The target was uL29, a protein of the bacterial large ribosomal subunit. Its site was a mostly helical surface, mixing charged and polar side chains with leucines and methionines.

Target sequence: MKMIEIRERTDEELRTLESQLQEDLYRMRVQKATNQLENTATLKTLKRDLARVKTIQAAREKGVEESRKATR

Starting nanobody: QVQLVESGGGLVQAGGSLRLSCAASGFTSSIGLLAWYRQAPGKEREWVAAIAATIGITRYADSVKGRFTISRDNAKNTVYLQMNSLKPEDTAVYYCNVLAYDSSGDLRSYWGQGTQVTVSA

Modelled complex:
């Protein structure tokens, strides 16, 4: 996922996306532990995107990047 | 081809209700986030509500909390916005937005054409 798509999201959208990605990662970790995971590239993609979401959230908390509310 | 088609807009008196629908088709990979945005004349497009595609967690802009409800039909790629206690300030074109992975594994943003909601005093 490109950072620009994540940077355009409101703080509330980022929280919602974070929750979805965390759940998706949990499900894939269970699939891996039970030998049901066929595509490990998807796991890497989800980890990358969650890290990007958290990076933007942290930057907004520190004031390095402007928070986005109900606009744009 | 990805298509998002909004419906359910119209003219309603203040205090009334409308239910918007967004039918999503053509997605070949998982959806991450579904949202509603709106744009009033002369204003920037603003976020209204979002729902996490699988877990169903919902969030709302402060201006619509307690009045609007976003939901998703688990059997369909359809997202709804139930709008209650409508105010003239809610007058806008409402847009459906989907964040979904494309075939390359990149998260992409997709938009519908919009549906007009007009709330008369």

Both chains are numbered sequentially, without an antibody numbering scheme, and every mutation was in the binder. Structures and outcomes all came from computational prediction, with no assay behind them. Each variant was built on the best design so far, the incumbent, and compared with it.

## Ala52 in CDR2

With Ala52→Tyr in place, the binder was predicted to fall far short of the starting design. The alanine had packed against the target's Gln20, whereas the variant had no reliable pose. There was probably too little room for a ring so close to the helix.

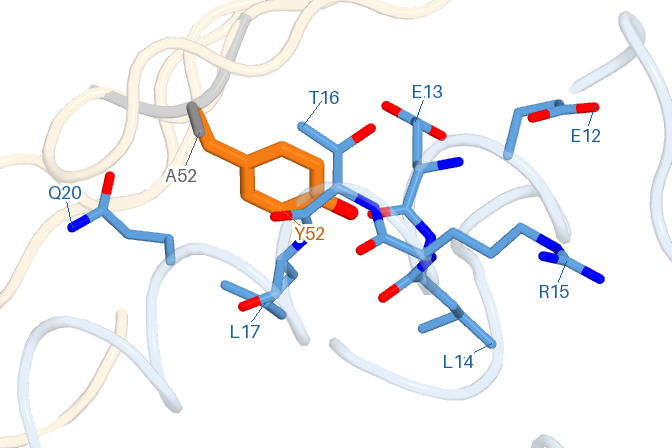
Ala52→Tyr laid onto the earlier pose near target Thr16, Leu17 and Gln20, with the old side chain gray, the new one orange and target residues blue. In every panel, a dashed line is a polar contact in that particular model; the text counts only contacts that most of the models share.

## Gly105 in CDR3

Gly105→Ser left predicted binding essentially untouched. Both residues hydrogen-bonded to the target's Arg48 through their backbone, which needs no particular side chain. The glycine stayed.

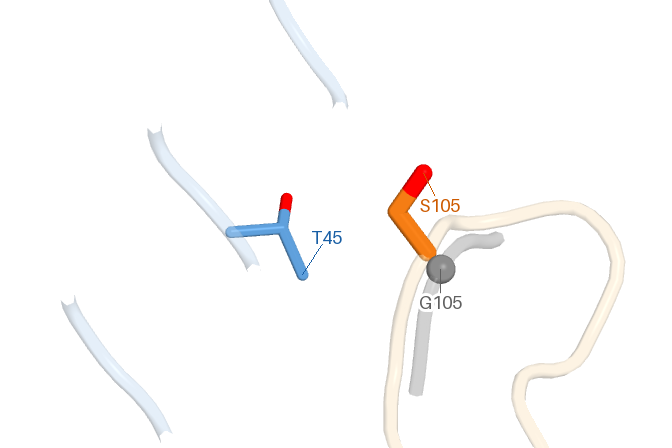
Gly105→Ser beside target Thr45.

## Ala50 in CDR2

The next mutation was Ala50→Arg, and the computed outcome was a steep decline. The alanine had only grazed the target's Glu13 and Thr16. Arginine might seem a natural partner for that glutamate, but no convincing pose emerged, suggesting that it did not fit.

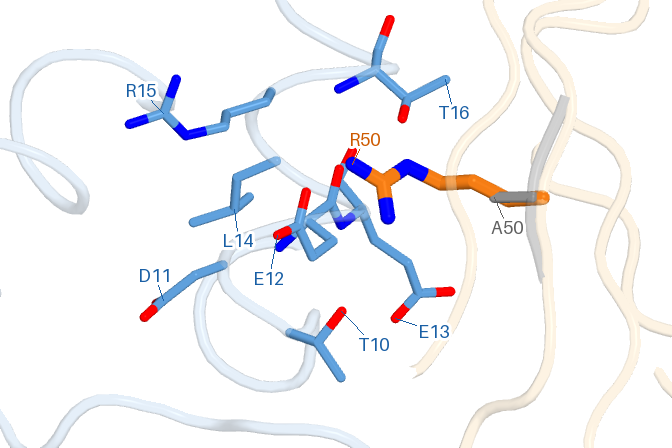
Ala50→Arg laid onto the earlier pose near target Glu13 and Thr16.

## Thr54 in CDR2

Against the incumbent, Thr54→Leu was modelled as weaker. Threonine had hydrogen-bonded to the target's Gln20 through both backbone and side chain. Leucine has no polar group to offer this polar patch, which may explain why the variant could not be placed reliably.

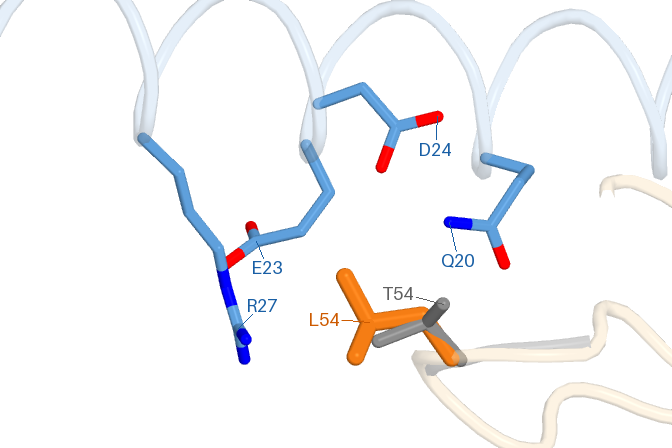
Thr54→Leu near target Gln20, Glu23, Asp24 and Arg27.

## Leu107 in CDR3

Leu107→Ala was predicted to reduce affinity. Leucine had rested against the target's Met1, and the shortened variant lacked a trustworthy pose. A methyl group probably could not sustain that hydrophobic contact.

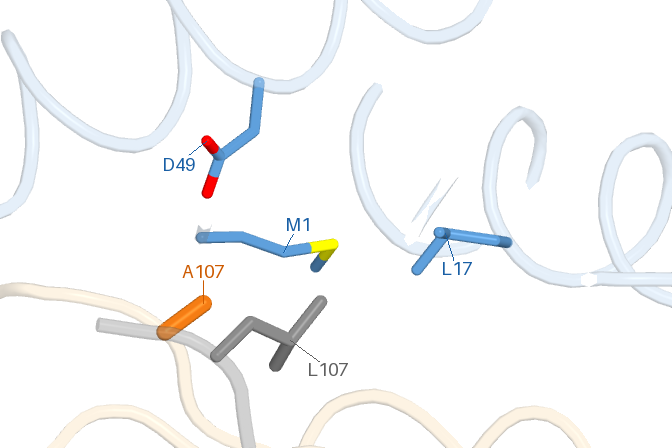
Leu107→Ala near target Met1, Leu17 and Asp49.

## Leu33 in CDR1

Leu33→Phe appeared beneficial to binding in the model. Leucine had lain against the target's Glu13 and Thr16, while the ring covered Thr16 and Leu17, plausibly a better hydrophobic match. Other contacts shifted too: binder Leu99 reached the target's Met1, and binder Ile55 lost its backbone hydrogen bond to Gln20. This variant became the incumbent.

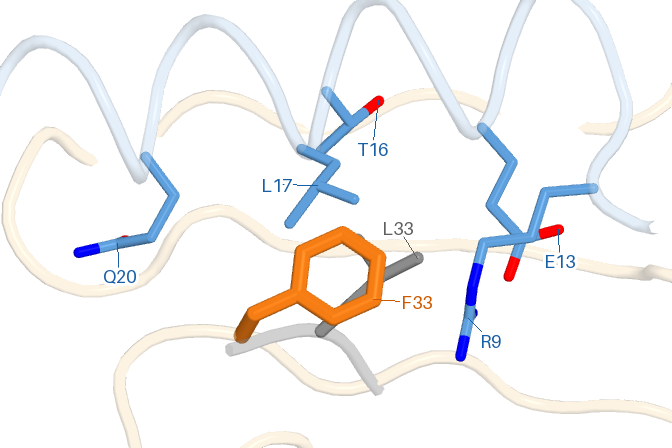
Leu33→Phe near target Glu13, Thr16 and Leu17.

## Ser109 in CDR3

Carrying Ser109→Arg, the binder underperformed the incumbent in the prediction. Serine had brushed the target's Glu5 and Arg9. Arginine formed salt bridges with Glu5 and Glu8 but also sat near Arg9, so repulsion may have outweighed the new pairings.

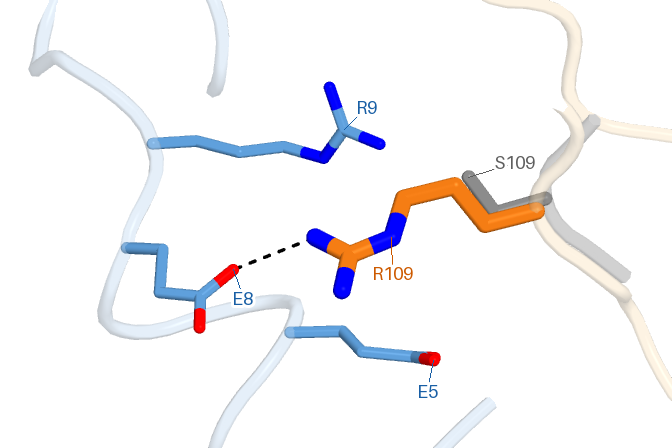
Ser109→Arg among target Glu5, Glu8 and Arg9.

## Positions 52, 53, 101 and 105

Together, Ala52→Leu, Ala53→Gln, Tyr101→Ala and Gly105→His were expected to compromise binding severely. In the incumbent, both CDR2 alanines met the target's Gln20, Tyr101 engaged its Asp24 and Thr42, and the Gly105 backbone bonded to its Thr45. The variant had no dependable pose, and no single mutation could be blamed, though added bulk at 52 echoed the earlier tyrosine.

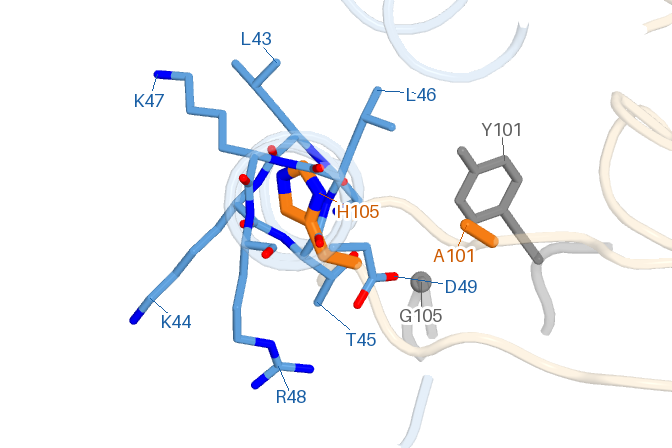
Gly105→His and Tyr101→Ala laid onto the earlier pose near target Thr42, Thr45, Leu46 and Asp49.

## Tyr101 in CDR3

Tyr101→Ser was made alone, and predicted binding declined. Tyrosine had hydrogen-bonded to the target's Asp24 and packed on Thr42, whereas serine made no lasting contact. It kept a hydroxyl but apparently lacked the reach.

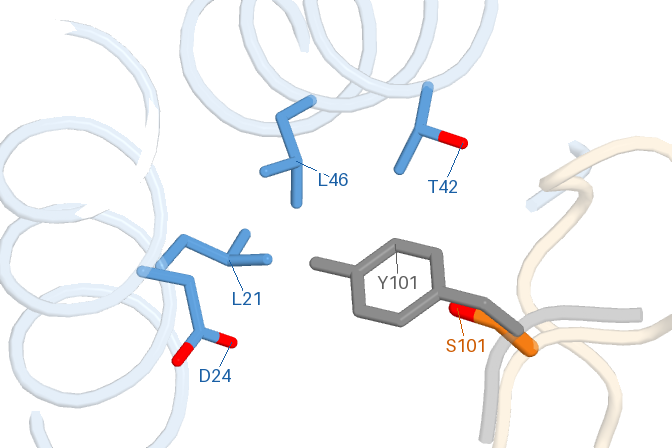
Tyr101→Ser near target Asp24 and Thr42.

## Gly32 in CDR1

Gly32→Arg came out stronger than the incumbent in the calculation. Glycine had scarcely met the target's Gln20, while arginine reached Asp24 and formed a salt bridge, the likely source of the gain. Binder Tyr101 gave up its own bond to Asp24, and Phe33 added contact with the target's Glu13. Arg32 was carried forward.

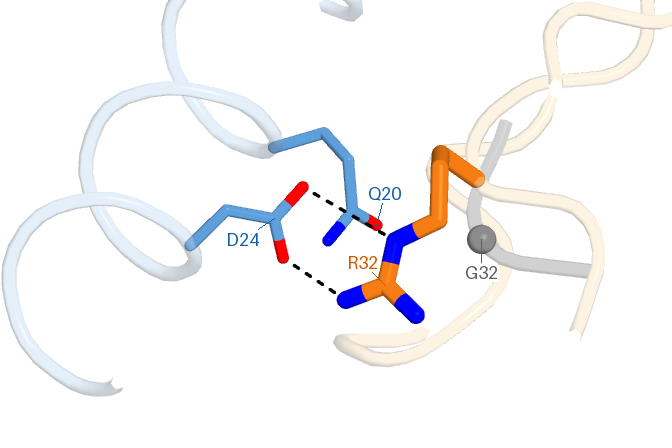
Gly32→Arg beside target Gln20 and Asp24.

## Leu107 revisited

Leu107→Tyr was predicted to reduce affinity sharply. Tyrosine kept both the packing and the backbone hydrogen bond with the target's Met1, and added contact with Leu21. The contacts did not explain the loss, though a large ring with a polar tip may have fitted poorly.

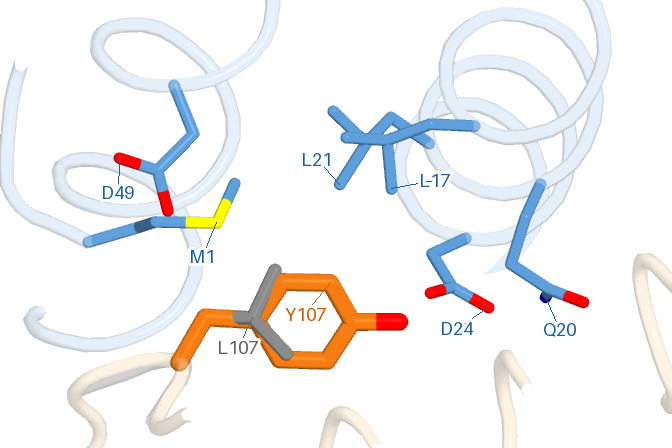
Leu107→Tyr near target Met1, Leu17 and Leu21.

## Positions 32, 33, 54 and 55

The combination of Arg32→Ile, Phe33→Leu, Thr54→Ser and Ile55→Thr appeared highly detrimental to modelled binding. It removed the charge paired with the target's Asp24 and the ring on Leu17, and trimmed the CDR2 residues facing Ser19, Gln20 and Glu23. No reliable pose remained, and the individual effects could not be separated.

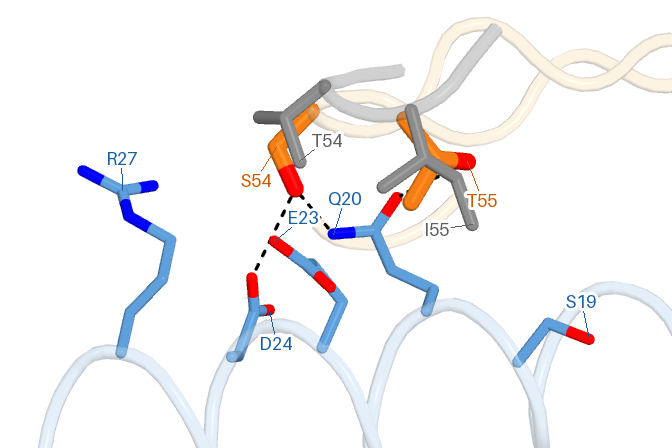
Ile55→Thr and Thr54→Ser near target Ser19, Gln20 and Glu23.

## Positions 34, 54, 55 and 101

With Leu34→Met, Thr54→Glu, Ile55→Leu and Tyr101→Met in place, the binder was predicted to outperform the incumbent. Glu54 kept the backbone bond to the target's Gln20 and replaced threonine's side-chain bond with packing. Leu55 retained contact with Ser19 and Glu23, and added packing and a backbone bond to Gln20.

Met101 touched the target only lightly, where tyrosine had packed on its Met28 and Thr42, and neither residue at 34 made steady contact. A closer fit around Gln20 may have helped, but no mutation could be credited alone. All four were carried forward.

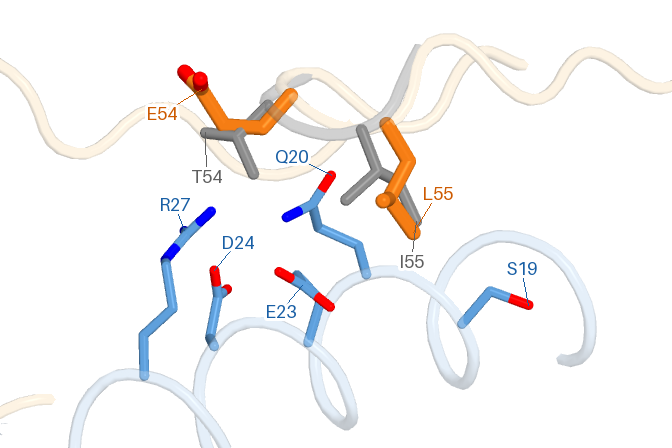
Ile55→Leu and Thr54→Glu near target Ser19, Gln20, Glu23 and Arg27.

## Arg32 in CDR1

Arg32→Leu was expected to compromise binding badly. Arginine had packed against the target's Asp24 and paired with its charge, despite lying near Arg27. Leucine could not form that salt bridge, a likely reason the variant found no convincing pose.

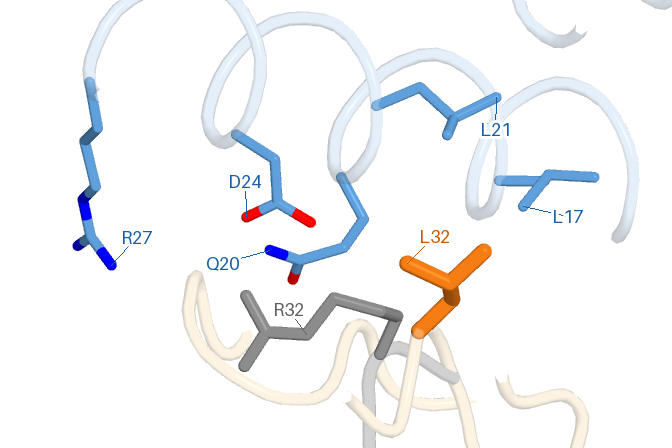
Arg32→Leu near target Gln20, Asp24 and Arg27.

## Ile31 in CDR1

Next came Ile31→Lys, for which the computed outcome was a large decline. Neither residue made steady contact with the target. Binder Leu55 lost its packing on the target's Gln20 while Met101 gained some on Leu46, hardly a full explanation. The isoleucine may have supported the shape of CDR1.

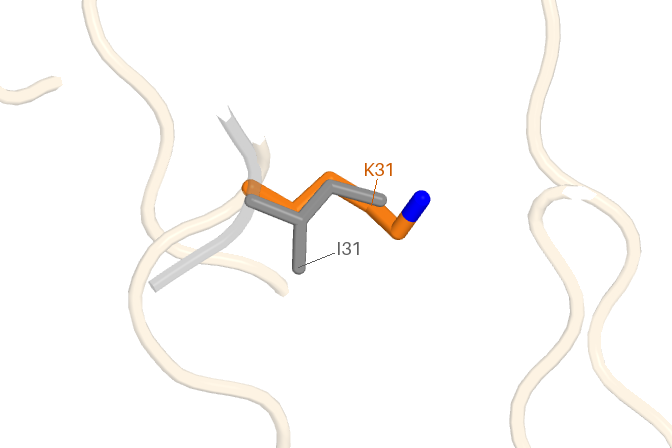
Ile31→Lys, with no target residue close enough to be drawn.

## Arg32 revisited

Against the incumbent, Arg32→Tyr was modelled as much weaker. The pairing with the target's Asp24 was forfeited, and the pose was again uncertain. Tyrosine offers bulk and a hydrogen-bond donor, so the result suggested that positive charge was what mattered.

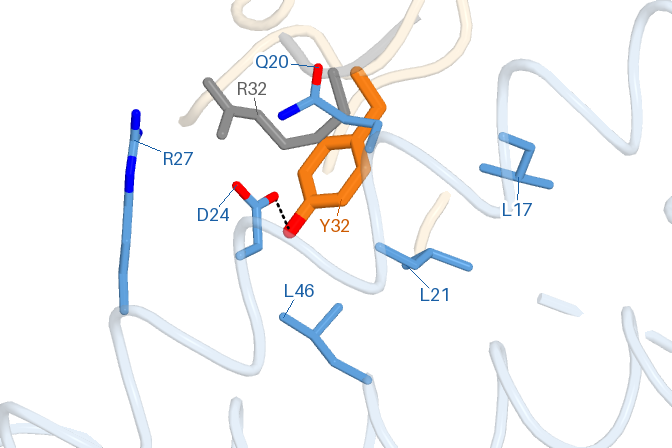
Arg32→Tyr near target Leu21, Asp24 and Arg27.

## Ser103 in CDR3

Ser103→Thr was predicted to preserve affinity. Both side chains only skimmed the target's Asn39 and Thr42, so an extra methyl at this edge presumably had little to gain or disturb. The serine stayed.

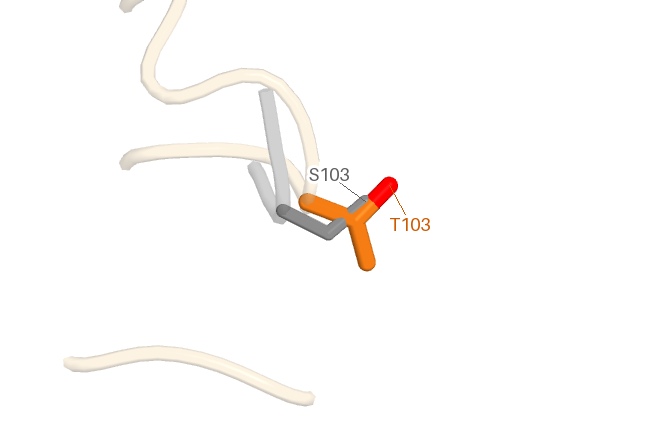
Ser103→Thr, with no target residue close enough to be drawn.

## Phe33 in CDR1

Phe33→Leu, made on its own, appeared strongly detrimental to predicted binding. Leucine still touched the target's Thr16 and Leu17 but lost Glu13. Since phenylalanine had first prevailed without that glutamate contact, its advantage more likely lay in how fully the ring covered the helix.

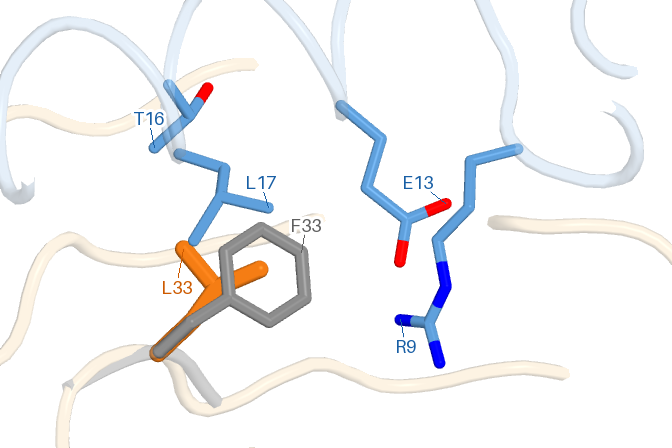
Phe33→Leu near target Glu13, Thr16 and Leu17.

## Arg59 in CDR2

With Arg59→His, the binder fell below the incumbent in the prediction. Histidine kept the packing on the target's Glu12 and Arg15 and the hydrogen bond to Thr16, and even avoided placing a like charge by Arg15. The contacts left the decline unexplained, although weaker attraction to Glu12 was one possibility.

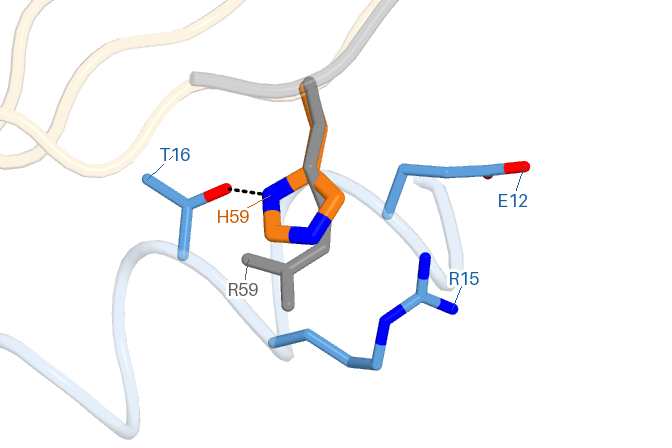
Arg59→His near target Glu12, Arg15 and Thr16.

## What the target favored

The best design carried Gly32→Arg, Leu33→Phe, Leu34→Met, Thr54→Glu, Ile55→Leu and Tyr101→Met. It was predicted to bind far better than the start, with moderate confidence in the modelled interface.

Final sequence: QVQLVESGGGLVQAGGSLRLSCAASGFTSSIRFMAWYRQAPGKEREWVAAIAAELGITRYADSVKGRFTISRDNAKNTVYLQMNSLKPEDTAVYYCNVLAMDSSGDLRSYWGQGTQVTVSA

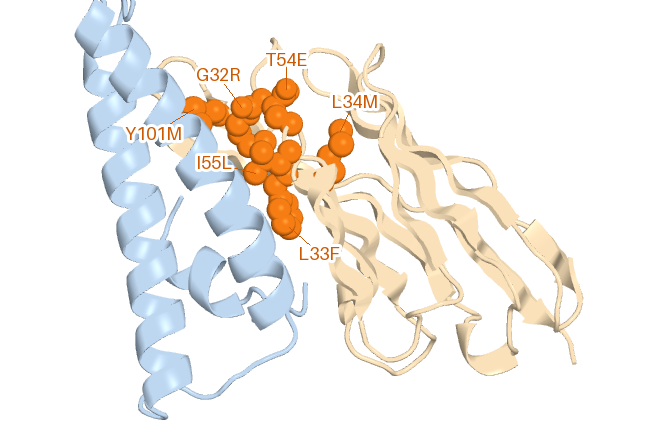
The final complex, with the target pale blue, the binder pale orange and side chains that differ from the start as orange spheres.

The predictions favored a binder lying along the target's helix from Glu12 to Asp24. The clearest preferences were in CDR1: arginine at 32 to pair with the target's Asp24, and phenylalanine at 33 to cover its Thr16 and Leu17. In CDR2, they favored small residues at 50 and 52, arginine over histidine at 59, and a polar side chain at 54, with the backbone of 53 to 55 bonding to the target's Gln20. Glu54 and Leu55 were supported only as part of a group.

In CDR3, the medium-sized leucine at 107 suited the target's Met1 better than alanine or tyrosine, and 101 seemed to need more reach than serine offered. Positions 103 and 105 tolerated small substitutions. Binder Tyr37 and Trp47 lay against the target's Glu13, and Asn97 and Leu99 against its Arg9, but none was varied.

The predictions argued against bulk at 50 or 52, uncharged replacements for Arg32, lysine at 31, and arginine at 109 beside the target's Arg9. Extra contacts, even salt bridges, did not by themselves improve predicted binding.